# Designing a minibinder against a bacterial DUF4248 protein

How can a small helical protein cover exposed hydrophobic side chains while also accommodating nearby charges and polar loop backbone? That was the problem posed by this site on a bacterial DUF4248 domain-containing protein, where aromatic and aliphatic residues lay among aspartates and lysines.

Target sequence: MKQEEPKFELRGYTTKELTKMYKCSYKTWRTWIDPHKDKIGERRGHTYTIIQVKCIVDILGYPDLDAA

Starting binder, 80 residues: NNLAEFESLSSGEQERASAEARALLRLFREAIERADDEAAEVLIDKLRGFLRRYPFPALRHRLRRLERRYRRERRARRAQ

All structures and binding outcomes here were predicted by computation, and none was measured.

In the starting model, binder Phe56, in a loop, and Pro57 and Ala58, in helix 4, gathered around target Leu60. Further along helix 4, binder His61 lay against target Cys24 and Trp32, and binder Arg62 paired with target Asp64. From helix 2, binder Ser18 touched target Tyr62. Each design was made from the best design so far.

## 1. L25Y

As a variant of the starting design, L25Y was predicted to be a much weaker binder. Binder Leu25, in helix 2, had only grazed target Asp64, and with tyrosine there the binder could not be placed reliably. The larger ring may not have fitted, but so light a contact did not explain so large a loss. Leucine stayed.

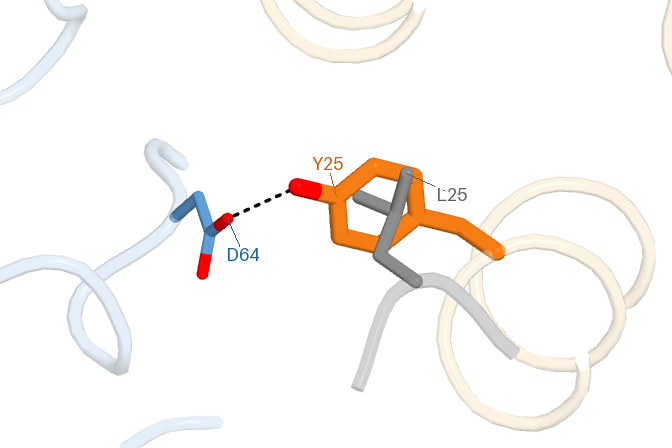
The L25Y change near target Asp64, with the old side chain in gray, the new one in orange and the target in blue. These views use one predicted model apiece and draw its polar contacts as dashes; a bond that most other predictions lack is treated as absent in the text.

## 2. R62D

The computed verdict on R62D was a large loss. Binder Arg62 had formed a salt bridge with target Asp64 and a hydrogen bond to the backbone of target Ala68, although it also sat near the positive target Lys23. The variant had no dependable bound arrangement and was dropped. Placing a carboxylate beside target Asp64 probably turned attraction into repulsion.

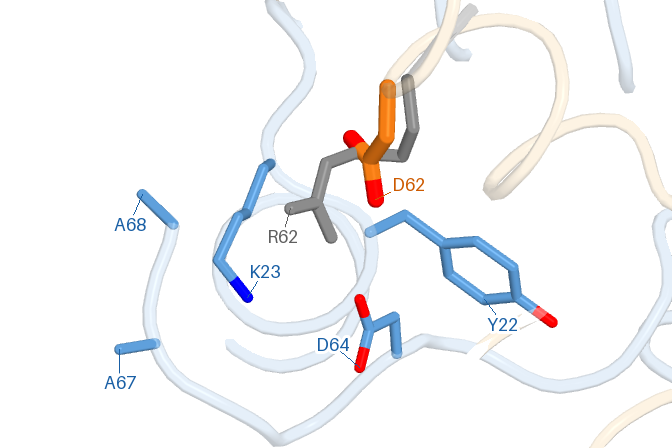
The R62D variant laid onto the earlier design's pose, with target Lys23, Asp64 and Ala68.

## 3. H61F

Once H61F was introduced, the predicted interaction weakened. Binder His61 had rested against target Cys24 and Trp32 while hydrogen bonding to the backbone of target Lys23. Phenylalanine kept a flat ring but lacked the polar nitrogens, and the binder's position became uncertain. This partly polar spot seemed to suit histidine, which was retained.

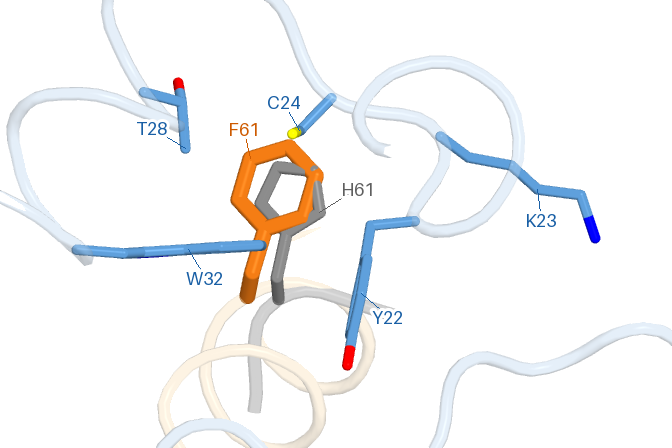
The H61F change beside target Lys23, Cys24 and Trp32.

## 4. Q14R/R22Q

In predicted binding, the Q14R/R22Q variant was improved. Both original helix 2 residues had made only glancing contacts. Binder Arg14 now lay along target Asp58, forming a salt bridge with its side chain and a hydrogen bond to its backbone, while binder Gln22 settled against target Tyr62.

The binder also shifted, so that its Ala58 gained packing against target Trp32 and Leu60, and its Arg65 lost a hydrogen bond to the backbone of target Lys23. Arginine's reach and charge suited an exposed aspartate, but either change could have produced the gain. Both were carried forward.

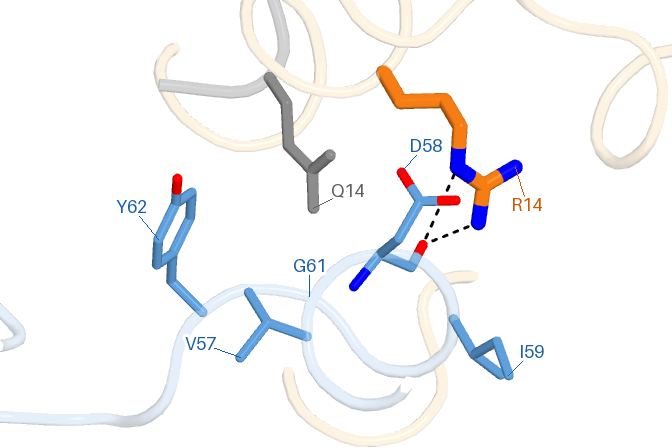
The Q14R change with target Val57, Asp58 and Tyr62.

## 5. F6L/R29K

The binder received F6L/R29K, and the modelled outcome was a decline. In helix 1, binder Phe6 had brushed target Ile59, whereas leucine made no lasting contact. In helix 2, binder Lys29 preserved the salt bridge that arginine had made with target Asp66. The cost may have come from the smaller hydrophobic side chain or from lysine's more limited hydrogen bonding. Neither change was kept.

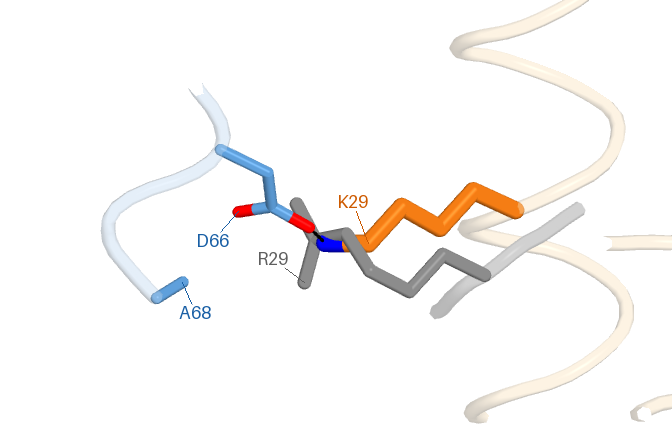
The R29K change near target Asp66 and Ala68.

## 6. H61A/R65A

Compared with the best design so far, H61A/R65A was predicted to be a weaker binder. Binder Ala61 still touched target Trp32 but lost histidine's contacts with target Cys24 and the Lys23 backbone. Binder Ala65 no longer reached target Lys23 as arginine had. Shortening both side chains probably left this edge of the site poorly covered, and the pair was discarded.

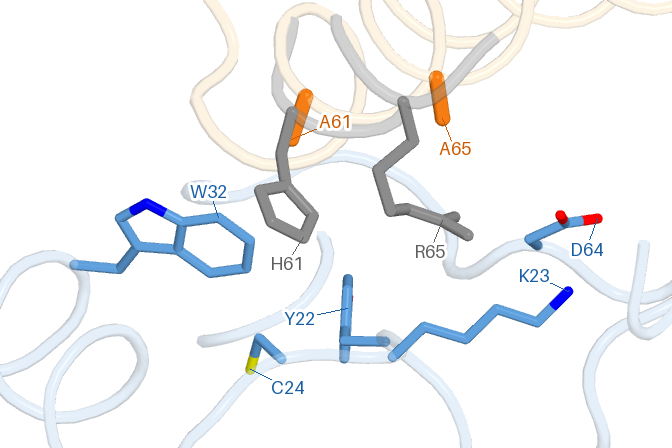
The H61A/R65A changes with target Lys23, Cys24 and Trp32.

## 7. P57R/A58V

For P57R/A58V, the predicted verdict was a large loss. Binder Pro57 and Ala58 had both nestled against target Trp32 and Leu60. The alanine also touched target Tyr22, and its backbone hydrogen bonded to that of target Leu60.

No reliable complex emerged, and the design was set aside. Backbones that approach so closely leave little room, so branched valine may have crowded the contact. A long, charged arginine on the hydrophobic patch could also have been responsible.

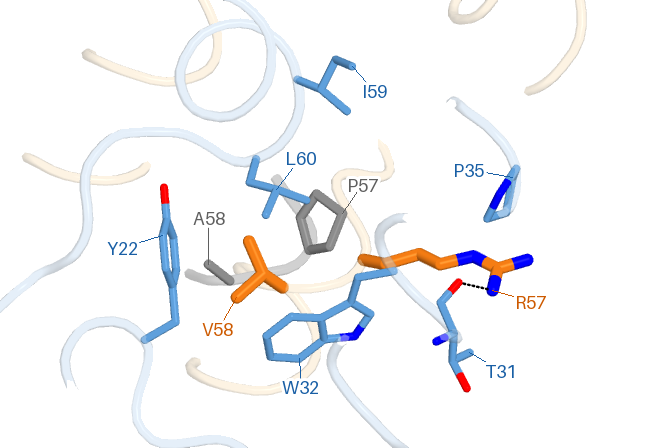
The P57R/A58V changes among target Tyr22, Trp32 and Leu60.

## 8. Q22F/A58L

With Q22F/A58L in place, the modelled interaction weakened sharply. Binder Gln22 had leaned on target Tyr62, and binder Ala58 had fitted among target Tyr22, Trp32 and Leu60. With both enlarged, the binder found no convincing position. Extra hydrophobic surface helps only where it fits, and leucine may have been too large, although the phenylalanine could have contributed. Both changes were dropped.

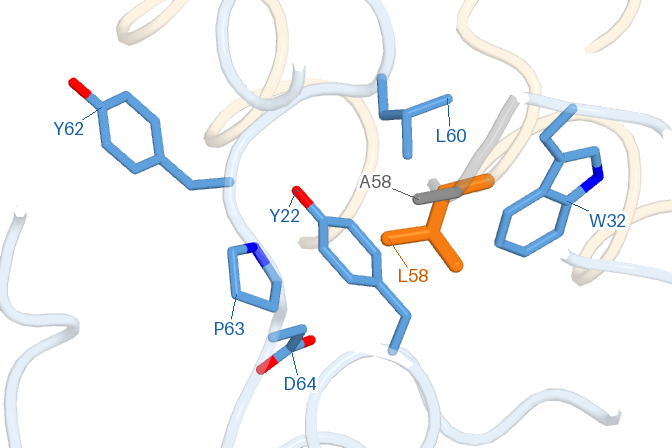
The A58L change with target Tyr22, Trp32 and Leu60.

## 9. F6L/R29E

In computed binding, the F6L/R29E variant was impaired. This time binder Leu6 kept a faint contact with target Ile59, while binder Glu29 lost the salt bridge to target Asp66, as expected when one acid faces another. Charge reversal was a plausible cause, but F6L was shared with design 5 and might have contributed to both declines. The binder kept Phe6 and Arg29.

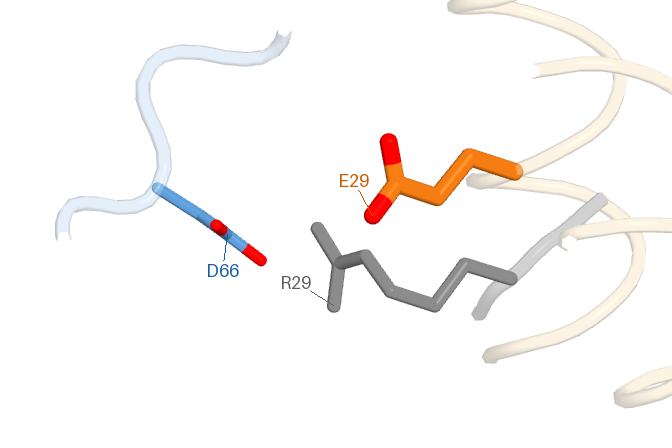
The R29E change near target Asp66.

## 10. S18I/A58V

The changes S18I/A58V were made, and the predicted outcome was a steep decline. Binder Ser18 had skimmed target Gly61 and Tyr62, while binder Ala58 held the backbone hydrogen bond to target Leu60. The variant could not be positioned with confidence and was rejected. Every enlargement of binder Ala58 had now fared badly, suggesting a tight space, though each had come with a second change.

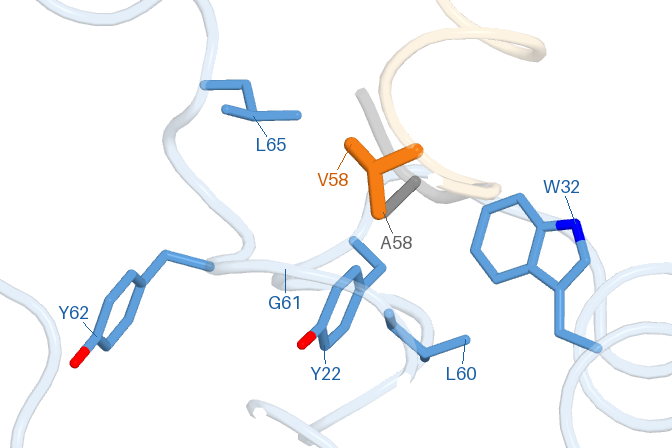
The A58V change beside target Tyr22, Trp32 and Leu60.

## 11. E15Q/L59I

As a variant of the best design so far, E15Q/L59I was predicted to be a much stronger binder. In helix 2, binder Gln15 rested against target Tyr62, which glutamate had scarcely reached. In helix 4, binder Ile59 remained, like leucine, only lightly in touch with target Leu60 and Tyr62.

Elsewhere, binder Ser18 gained packing against target Gly61, binder Ala19 met target Tyr62, and binder Gln22 hydrogen bonded to that tyrosine's backbone. Binder Arg14 lost its salt bridge to target Asp58. Removing a negative charge may have let helix 2 lie closer, or isoleucine may have adjusted the binder's internal packing. Both changes were carried forward.

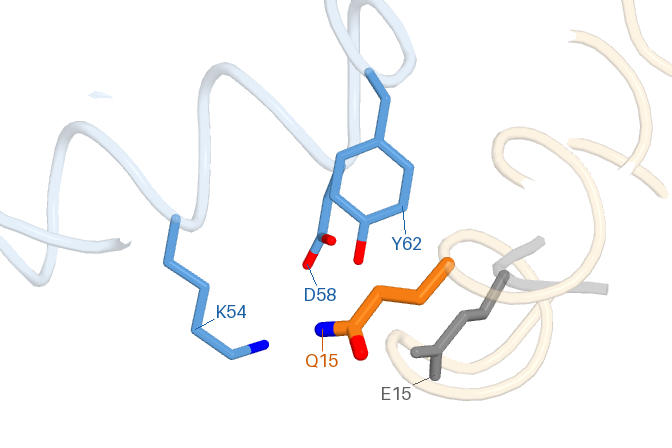
The E15Q change with target Lys54, Asp58 and Tyr62.

## 12. R14Y/F56W

The modelled verdict on R14Y/F56W was a loss. Binder Trp56 covered target Leu60 and Gly61, as phenylalanine had. Binder Tyr14 gave up arginine's contacts with target Asp58, instead touching target Tyr62 and hydrogen bonding to the backbones of target Val57 and Tyr62.

The binder shifted, and its Ser11, Gln15 and Ser18 lost their contacts with target Asp58, Tyr62 and Gly61, respectively. The new bonds apparently did not repay this disturbance of helix 2, and neither change was kept.

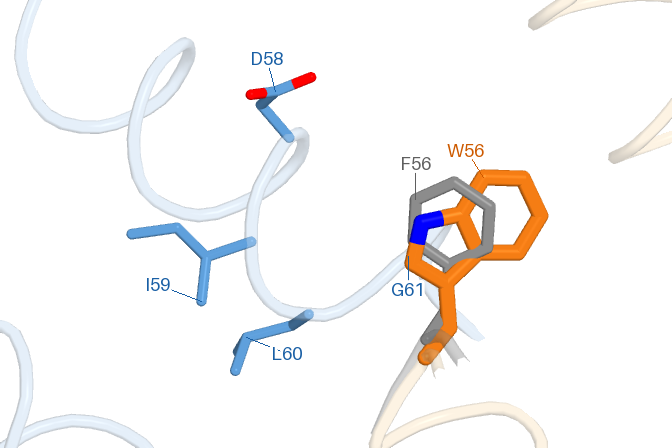
The F56W change near target Leu60 and Gly61.

## 13. F56K

Once F56K was introduced, the predicted interaction weakened greatly. Binder Lys56 still lay against target Leu60 and Gly61 and added a hydrogen bond to the backbone of target Asp58. However, binder Ser11 and Arg14 both lost their hold on that aspartate. A flexible, charged chain was probably a poor substitute for a broad nonpolar ring, and it may have displaced the like-charged arginine. Phenylalanine stayed.

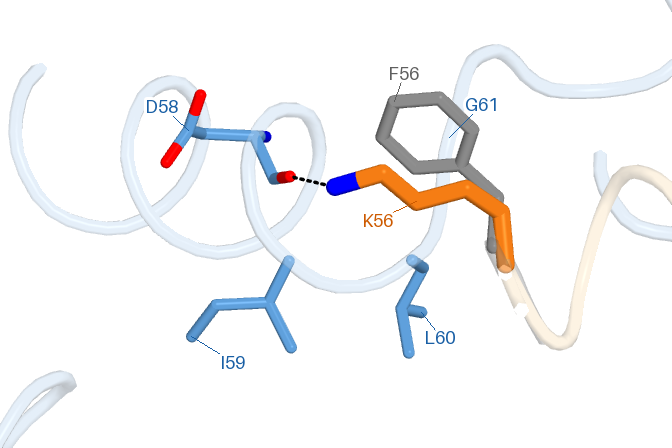
The F56K change with target Asp58, Leu60 and Gly61.

## 14. F56H/H61Y

In predicted binding, the F56H/H61Y variant was severely impaired. Binder Phe56 had covered target Leu60 and Gly61, and binder His61 had met target Cys24 and Trp32. Although both positions remained aromatic, no trustworthy placement emerged. Histidine may have been too polar at the first position, or tyrosine too bulky at the second. The pair was discarded.

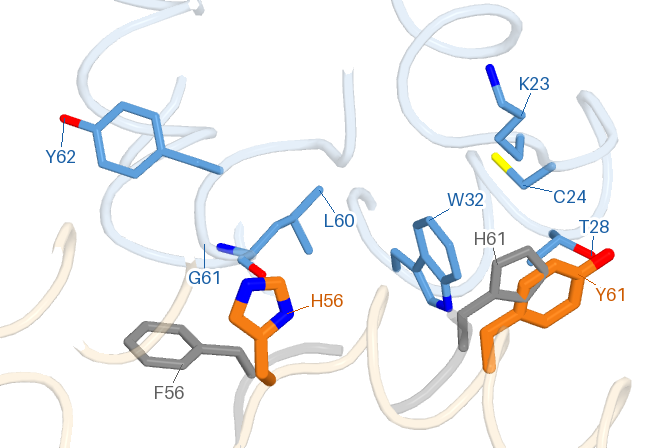
The F56H/H61Y changes with target Cys24, Trp32, Leu60 and Gly61.

## 15. Q22R/H61Q

The binder received Q22R/H61Q, and the computed outcome was a decline. Binder Arg22 touched target Tyr62 but lost glutamine's hydrogen bond to that backbone and its contact with target Asp64. Binder Gln61 kept contact with target Trp32 and bonded to the backbones of target Tyr22 and Lys23, but left target Cys24.

Binder Ser18 and Ala19 also lost their packing against target Gly61 and Tyr62. Either a looser helix 2 or the missing histidine ring could have explained the result, and neither change was retained.

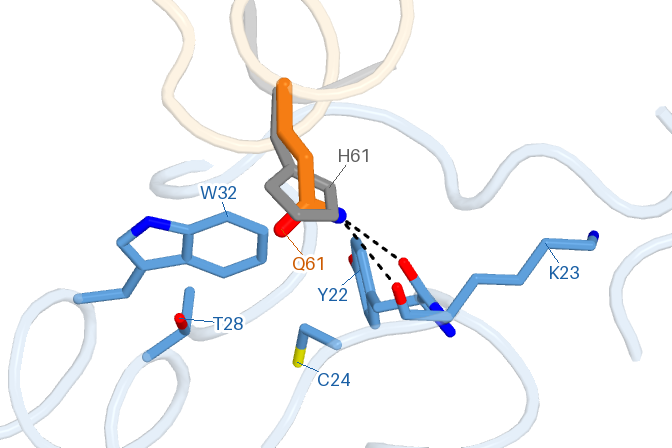
The H61Q change beside target Tyr22, Lys23, Cys24 and Trp32.

## 16. R16V

Relative to the best design so far, R16V was predicted to bind about equally well. Neither arginine nor valine at this helix 2 position made a persistent contact with the target, which probably explained why such different side chains were tolerated. The binder kept Arg16.

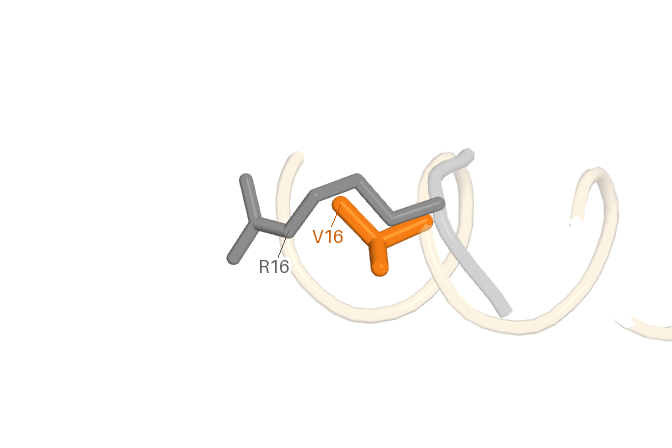
The R16V change, with no target residue close enough to be drawn.

## 17. R62A

For R62A, the predicted verdict was a gain. Binder Ala62 only grazed target Asp64, giving up arginine's salt bridge. Binder Arg65 gained packing against target Lys23, while binder Arg26 lost a salt bridge to target Asp66 and binder Ala58 lost contact with target Trp32.

The contacts alone did not explain the improvement. Exposed salt bridges often contribute little, and arginine's bulk or its charge near target Lys23 may have carried a cost. In this light, R62D had probably suffered from the added negative charge more than from losing arginine. Alanine was kept.

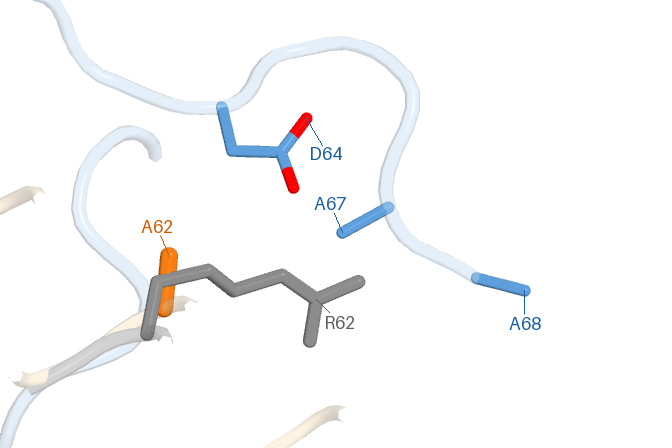
The R62A change near target Asp64, Ala67 and Ala68.

## What this target wanted from a binder

The best design overall was design 17, which carried Q14R/E15Q/R22Q/L59I/R62A. It had a confidently modelled interface and was predicted to bind far better than the start.

Final sequence: NNLAEFESLSSGERQRASAEAQALLRLFREAIERADDEAAEVLIDKLRGFLRRYPFPAIRHALRRLERRYRRERRARRAQ

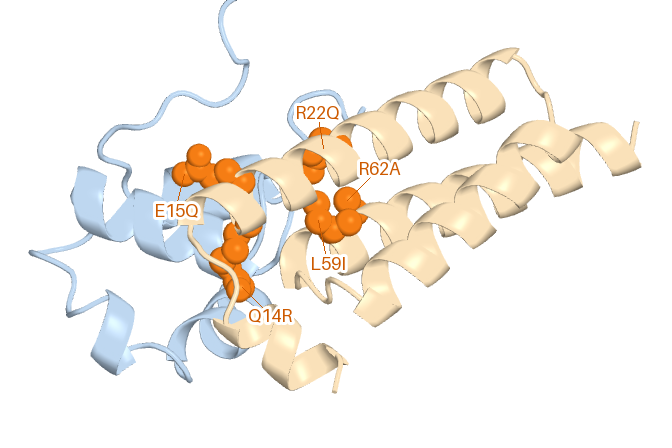
The whole final complex, with the target in pale blue, the binder in pale orange and the side chains that differ from the start as orange spheres.

The predictions favored a close nonpolar fit around target Leu60, supplied by the ring of binder Phe56 and the compact Pro57 and Ala58, the last also making a backbone hydrogen bond. At binder position 61 they favored histidine, which combined packing against target Cys24 and Trp32 with a hydrogen bond to the target backbone. Alanine was preferred at binder position 62, while the long binder Arg65 reached target Lys23.

Along helix 2, they favored uncharged binder residues around target Tyr62: small Ser18 and Ala19, flanked by Gln15 and Gln22. On either side, polar and positive groups met the target's acids, with binder Ser11 and Arg14 at target Asp58, and binder Arg29 at target Asp64 and Asp66.

Single changes in the binder argued against tyrosine at 25, lysine at 56, phenylalanine at 61 and aspartate at 62. Paired changes suggested, less conclusively, avoiding larger side chains at 58 and a negative charge at 29.